# Mutating a nanobody against an AraC family regulator

The starting nanobody covers a largely helical surface on an AraC family transcriptional regulator from Bacillales, where aliphatic and aromatic side chains mix with polar ones. Every structure and binding outcome here comes from computation, not experiment.

Target sequence: MMAIWKLLISNGLRLEYDQNKMMQNRRVKGMLQWIHNHYEESISLDDIAKAGQLSRSECCRYFKRMLKTSPLQYVTDYRIQKSLPLLQQPNATVTDVAYQVGFNSTSYFIARFRKVMNMTPLAYKKSKLDDLH

Starting nanobody: QVQLQESGGGLVQAGGSLRLSCVASGRPIILYPMVWFRQAPGKERKFVAAILGDGTFYAESVKGRFTISRDNAKNTVHLQMNSLKPEDTAVYYCHSSDTYLDAHYWGKGTQVTVSS

Modelled complex:
Amino acid sequence: MMAIWKLLISNGLRLEYDQNKMMQNRRVKGMLQWIHNHYEESISLDDIAKAGQLSRSECCRYFKRMLKTSPLQYVTDYRIQKSLPLLQQPNATVTDVAYQVGFNSTSYFIARFRKVMNMTPLAYKKSKLDDLH
Amino acid sequence: QVQLQESGGGLVQAGGSLRLSCVASGRPIILYPMVWFRQAPGKERKFVAAILGDGTFYAESVKGRFTISRDNAKNTVHLQMNSLKPEDTAVYYCHSSDTYLDAHYWGKGTQVTVSS
Repeated sequence: MMAIWKLLISNGLRLEYDQNKMMQNRRVKGMLQWIHNHYEESISLDDIAKAGQLSRSECCRYFKRMLKTSPLQYVTDYRIQKSLPLLQQPNATVTDVAYQVGFNSTSYFIARFRKVMNMTPLAYKKSKLDDLH
Repeated sequence: QVQLQESGGGLVQAGGSLRLSCVASGRPIILYPMVWFRQAPGKERKFVAAILGDGTFYAESVKGRFTISRDNAKNTVHLQMNSLKPEDTAVYYCHSSDTYLDAHYWGKGTQVTVSS
């Protein structure tokens, strides 16, 4: 089988394979693991960069190259992902879910959720629970 | 466990259109690359289109004719294929990967046949 990475690299998803890629993958994985374990807390770019043993600018370059996003945008999107199962709970409120996943503003959570999911958190909750009513 | 299921393939005349869908189950697709590949008989599997983060990417042979999109609420990625040509005939595969887990997921494919 042709290596999938070759195909992705040649057509706009750039993953550079060489000896340095193995070290770079470990750094990205370290930063992602740190985010996954701390997303509910206040997070700075410095916190993420330190987890990868990188400078802030290197951290941003790694995220852009590997994940096509910024480090802090990744955190926001991860928080949105983690909110989905919480919103499906019948007694969940949008405000409580926003806080639980690390947002400090319900209005910001709603705005980001709408941008990512193309619907509000309340609409999402209703769409998953309507058959029960 | 992540599963990908393609649909929307079929037989179409040149110049026609098809819309492929790939429904993912087992995890939300929000943070993962979603990729379409295609494989013509006797050829290697080739990249068609991808969506990752805010970015969309296309092979030069389909640029301007194909549009990839994502519906995160339905956990589905779509490939709108317009102005189809006989050389677009292939089995189309949906693929996703997880860099954190080093995991790769493939659908079973859907046949697209474009007659002249």

Numbering is sequential along each chain, with no antibody scheme. The nanobody's CDR1 lies along target Y74, D77, Y78, I80, Q81, L84 and V116. CDR2 meets target L67 and K68, and CDR3 reaches target L32, Q33 and H36. All mutations are in the nanobody, and the starting sequence is the initial running best.

## Design 1

I to Y at position 30 with F to D at position 57 is a predicted loss for binding. I30 in CDR1 sits against target I80, Q81 and V116, and F57 in CDR2 against target K68. The variant has no reliable pose, perhaps because tyrosine is too bulky or aspartate cannot replace the ring's packing.

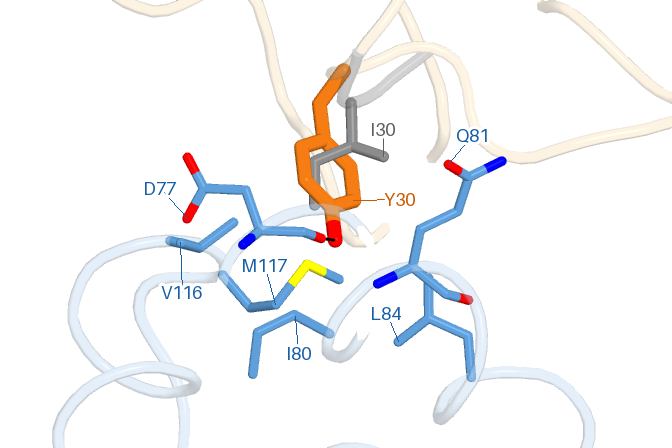
I to Y at position 30 near target I80, Q81 and V116, with the old side chain gray, the new one orange and target residues blue. In every panel, a dashed line is a polar contact in that particular model; the description keeps to bonds found in a majority of the models.

## Design 2

With G to E at position 53 and A to N at position 59, predicted affinity falls far below the running best. These CDR2 residues have little contact to lose: G53 only grazes target K68. No convincing pose emerges, and the contacts don't explain why.

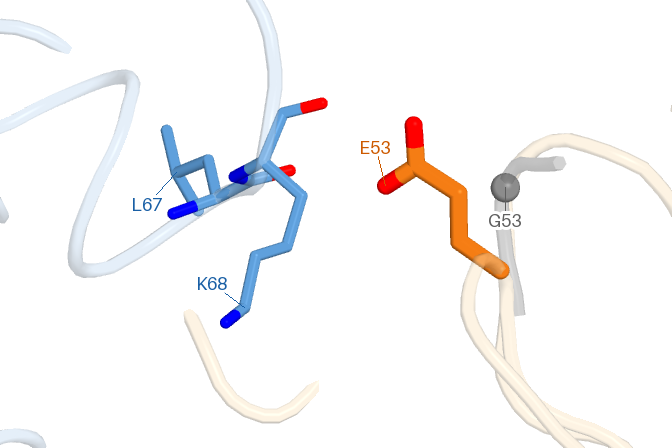
G to E at position 53 near target L67 and K68.

## Design 3

The variant with P to T at position 28, L to F at position 31 and L to R at position 52 is predicted to bind far more weakly. The original residues touch target Q81/L84, Y74/D77/Y78 and L67/K68, respectively. Arginine may be repelled by K68, but without a trustworthy pose the blame stays shared.

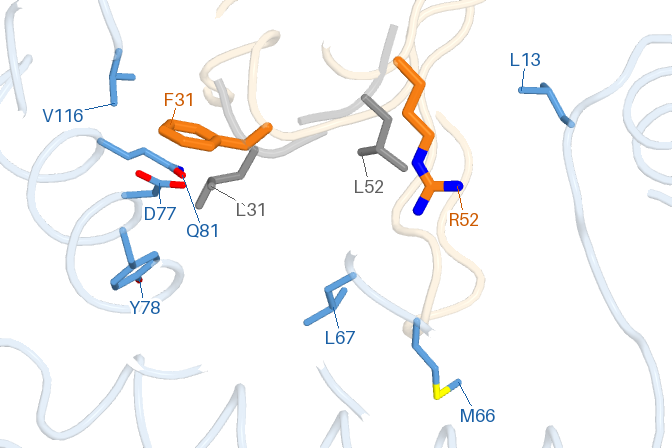
L to F at position 31 and L to R at position 52, with target L67, D77, Y78 and Q81.

## Design 4

For predicted binding, I to V at position 30, L to Y at position 31 and S to V at position 97 are very detrimental together. S97 in CDR3 has no stable contact, while the others reshape CDR1's hydrophobic face, shrinking one side chain and enlarging its neighbor. The resulting pose is unreliable.

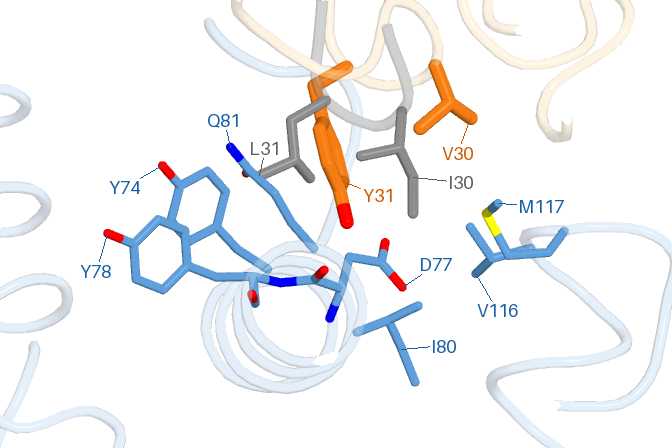
I to V at position 30 and L to Y at position 31 near target Y74, Y78 and I80.

## Design 5

P to L at position 28, S to G at position 97 and H to S at position 104 give a predicted gain for binding. L28 keeps proline's contacts with target Q81 and L84, adds I80 and M117, and hydrogen bonds to Q81 through its backbone. Leucine offers longer hydrophobic reach and a backbone NH that proline lacks. That plausibly helps, though the two CDR3 mutations, neither in steady contact, may contribute.

The pose shifts: nanobody D54 gains a salt bridge to target K64 and T99 meets target L67, while I30 and N72 lose their contacts with target V116. This becomes the running best.

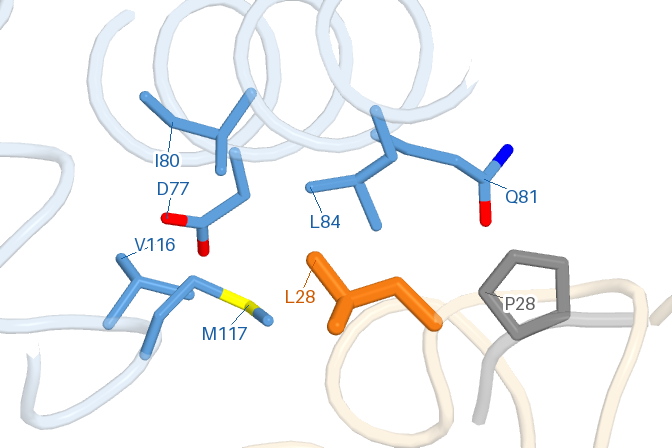
P to L at position 28 among target I80, Q81, L84 and M117.

## Design 6

With L to Q at position 52 and F to E at position 57, predicted affinity declines. Q52 keeps target L67 and adds K68, but E57 gives up the ring's contact with K68 and merely brushes target K6. In the shifted pose, nanobody I30 and N72 regain target V116, while Y32 loses its hydrogen bond to target Q81. CDR2 may prefer nonpolar side chains here.

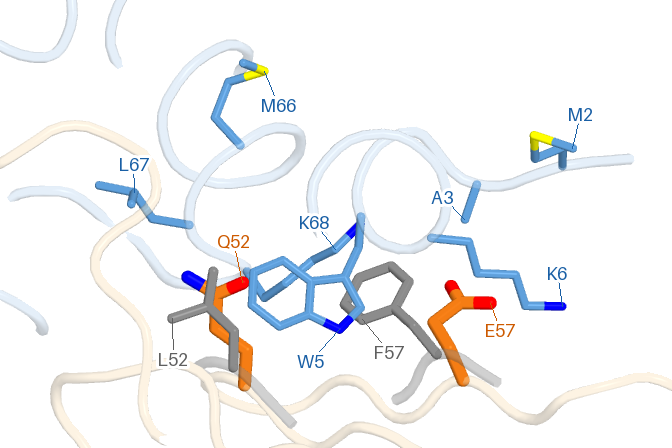
L to Q at position 52 and F to E at position 57 near target K6, L67 and K68.

## Design 7

The variant with I to F at position 30 and S to A at position 104 is expected to bind much less strongly than the running best. I30 now rests on target D77, and S104 makes no lasting contact. The model finds no dependable pose, possibly because the ring fits poorly.

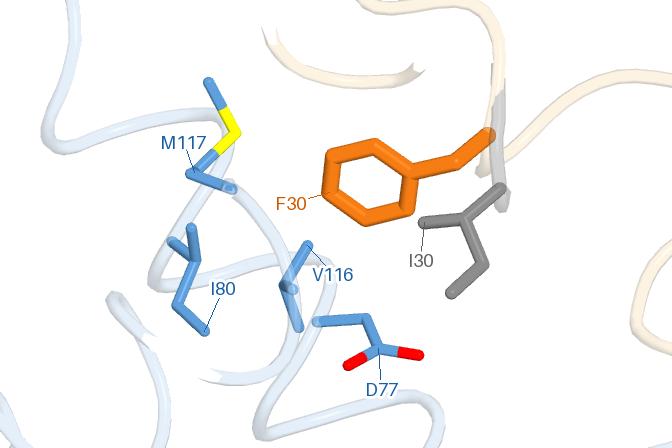
I to F at position 30 near target D77, I80 and V116.

## Design 8

L to P at position 28, L to F at position 31 and S to H at position 104 are highly detrimental to predicted binding. Proline cannot donate a backbone hydrogen bond to target Q81, and phenylalanine may crowd L31's place against target Y74, D77, Y78 and Q81. The complex cannot be modelled with confidence.

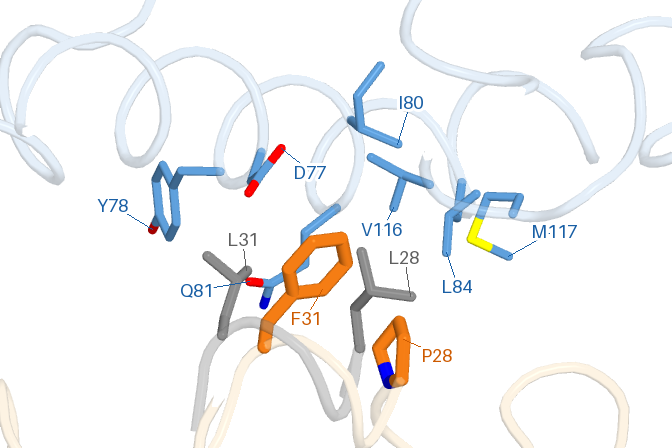
L to P at position 28 and L to F at position 31 near target Y78, Q81 and L84.

## Design 9

L to T at position 28 with L to F at position 31 is a large predicted loss, again without a credible pose. Threonine keeps the backbone NH, but is short and polar for leucine's spot against target I80, L84 and M117.

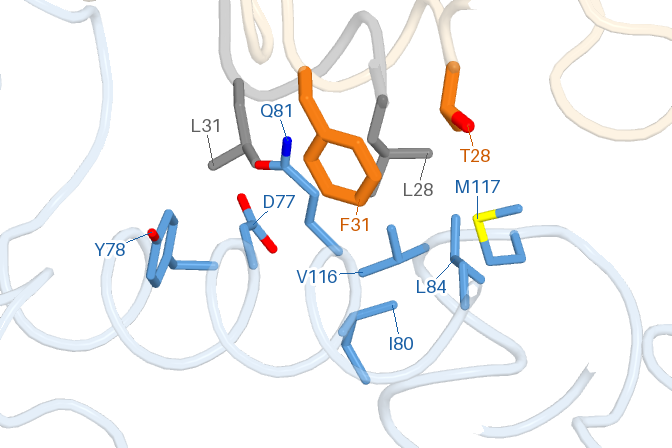
L to T at position 28 and L to F at position 31 near target Y78, I80 and M117.

## Design 10

With I to F at position 30 and S to P at position 104, predicted affinity drops sharply and the pose is uncertain. The result matches design 7 despite a different residue at 104, casting suspicion on the shared phenylalanine replacing I30 beside target D77.

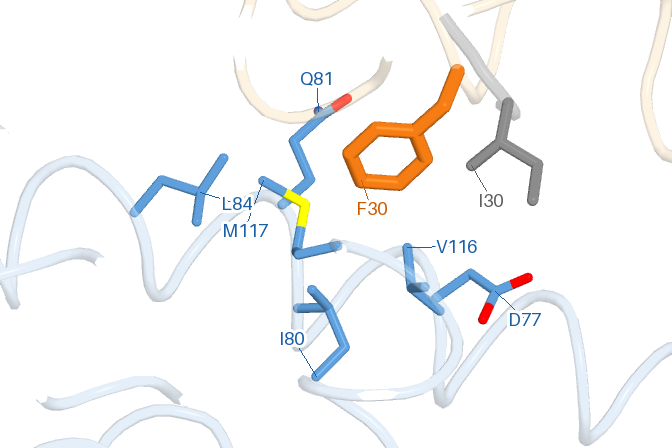
I to F at position 30 near target D77, I80 and Q81.

## Design 11

The variant with L to P at position 28 and L to F at position 31 is predicted to engage the target far less strongly, with no reliable pose. This is design 8 without the mutation at 104, so replacing the two leucines around target Q81 is enough.

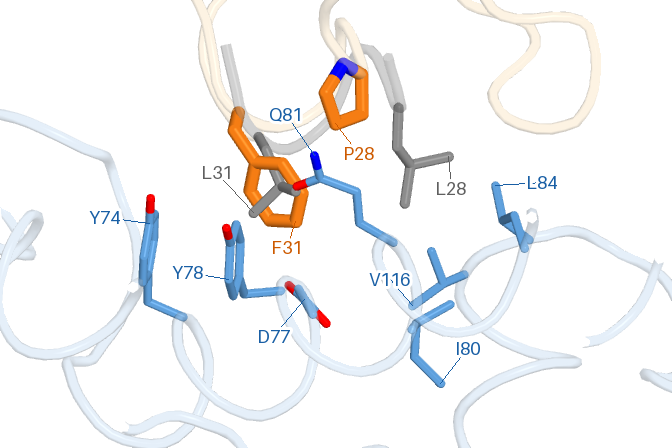
L to P at position 28 and L to F at position 31 near target Y74, Y78 and Q81.

## Design 12

L to P at position 28, L to F at position 31 and G to S at position 97 are very harmful to computed binding. G97 has no steady contact, and restoring serine recovers no convincing pose once both leucines are gone.

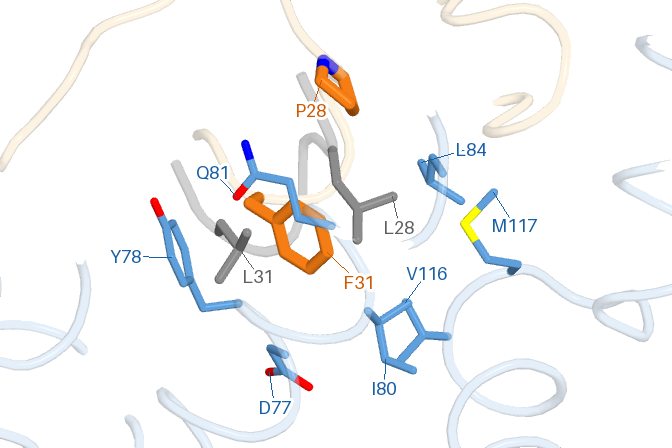
L to P at position 28 and L to F at position 31 near target D77, Q81 and M117.

## Design 13

L to F at position 31, Y to F at position 32 and D to G at position 54 make a large predicted loss. Y32 hydrogen bonds to target Q81, while D54 pairs with target K64 and bonds backbone to backbone with K68. The hydroxyl and charge both go, and the pose is unreliable. Phenylalanine at 31 recurs in such losses, though never alone.

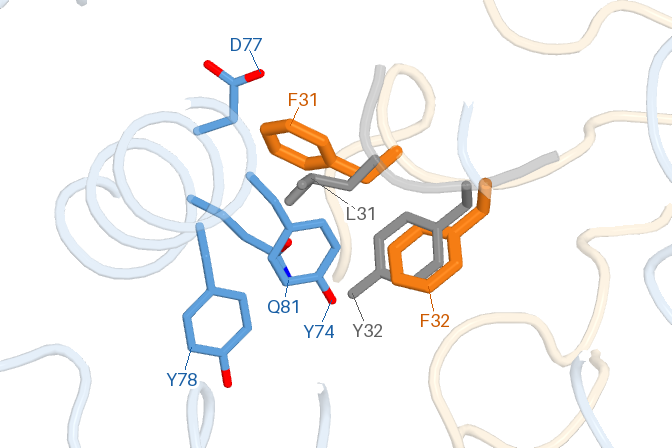
L to F at position 31 and Y to F at position 32 near target Y74, Y78 and Q81.

## Design 14

With Y to I at position 32 and Y to L at position 100, predicted affinity improves. I32 has no steady contact, so tyrosine's hydrogen bond to target Q81 appears dispensable. In CDR3, L100 keeps target K29 and L32 but trades N25, V28 and a backbone hydrogen bond for Q33 and H36. The pose shifts, and nanobody D102 gains a salt bridge to target K29. Leucine may fit this helix better, though neither mutation is isolated. Both enter the running best.

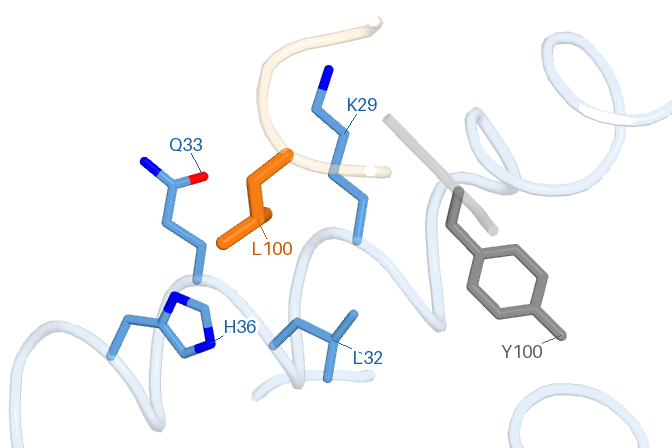
Y to L at position 100 near target K29, L32, Q33 and H36, with the old binder laid onto the new pose.

## Design 15

The variant with R to D at position 27, L to D at position 31 and G to A at position 53 is predicted to bind far more weakly. R27 hydrogen bonds to target Q81, and G53 only skims target L67 and K68. No trustworthy pose results. Aspartate at 31 plausibly sacrifices hydrophobic packing and repels target D77.

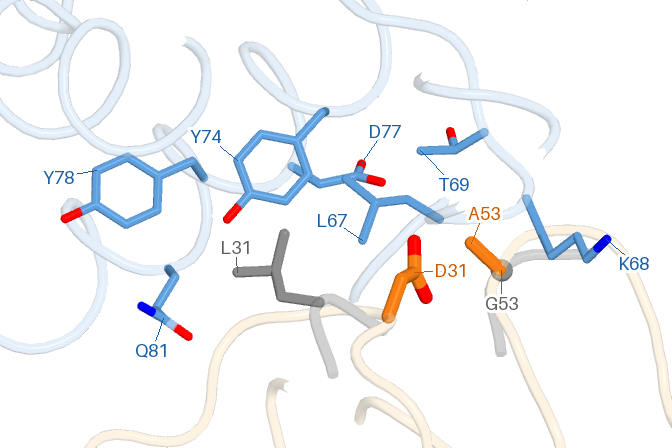
L to D at position 31 and G to A at position 53 near target K68, D77 and Y78, with the variant laid onto the earlier pose.

## Design 16

L to M at position 52, G to Y at position 97 and T to V at position 99 are beneficial for predicted binding. M52 keeps target L67 but drops W5 and K68. Y97 reaches target M1 and I4, which glycine did not, and V99 packs against target K29, which threonine only grazed. The added nonpolar contact may outweigh the loss of nanobody D102's salt bridge to K29. All three join the running best.

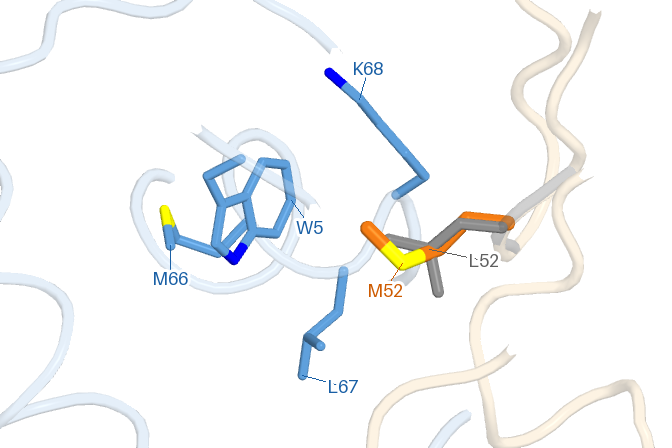
L to M at position 52 near target W5, L67 and K68.

## Design 17

L to A at position 28, D to Q at position 54 and V to T at position 99 are a predicted loss for binding. A28 touches only target Q81 and loses the backbone hydrogen bond. Neutral Q54 loses the K64 salt bridge and the K68 backbone bond, and T99 only brushes target K29 and L32. New contacts from nanobody I30, N72 and A73 apparently don't compensate.

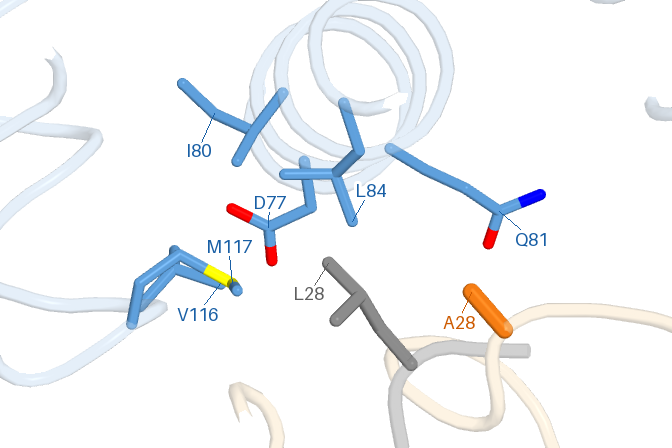
L to A at position 28 near target I80, Q81, L84 and M117.

## What this target wants

Design 16 is the overall best, predicted to bind far better than the start, with a moderately confident interface.

Final nanobody: QVQLQESGGGLVQAGGSLRLSCVASGRLIILIPMVWFRQAPGKERKFVAAIMGDGTFYAESVKGRFTISRDNAKNTVHLQMNSLKPEDTAVYYCHSYDVLLDASYWGKGTQVTVSS

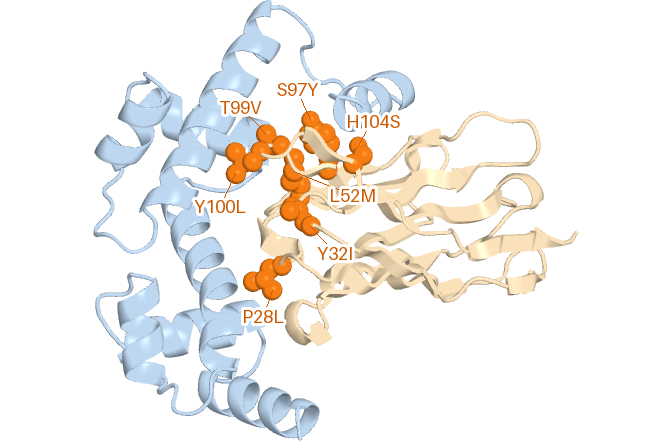
The final complex, with the target pale blue, the nanobody pale orange and side chains that differ from the start as orange spheres.

In CDR1, the predictions favor aliphatic side chains: L28 against target I80, L84 and M117, I30 against D77 and V116, and L31 against Y74 and Y78. Target Q81 takes hydrogen bonds from nanobody R27 and the L28 backbone.

In CDR2, they favor an acidic D54 for target K64, with hydrophobic M52 and F57 over target L67 and K68. In CDR3, they favor aromatic Y97 at target M1 and I4, with V99 and L100 along the helix carrying target K29. Framework F37 and F47 add nonpolar packing on target L7, L8 and L13.

The predictions disfavor rings at 30 or 31, aspartate at 31, small residues at 28, strongly polar ones at 52 and 57, and losing the charge at 54. Every design combines mutations, so each single-position preference remains an inference.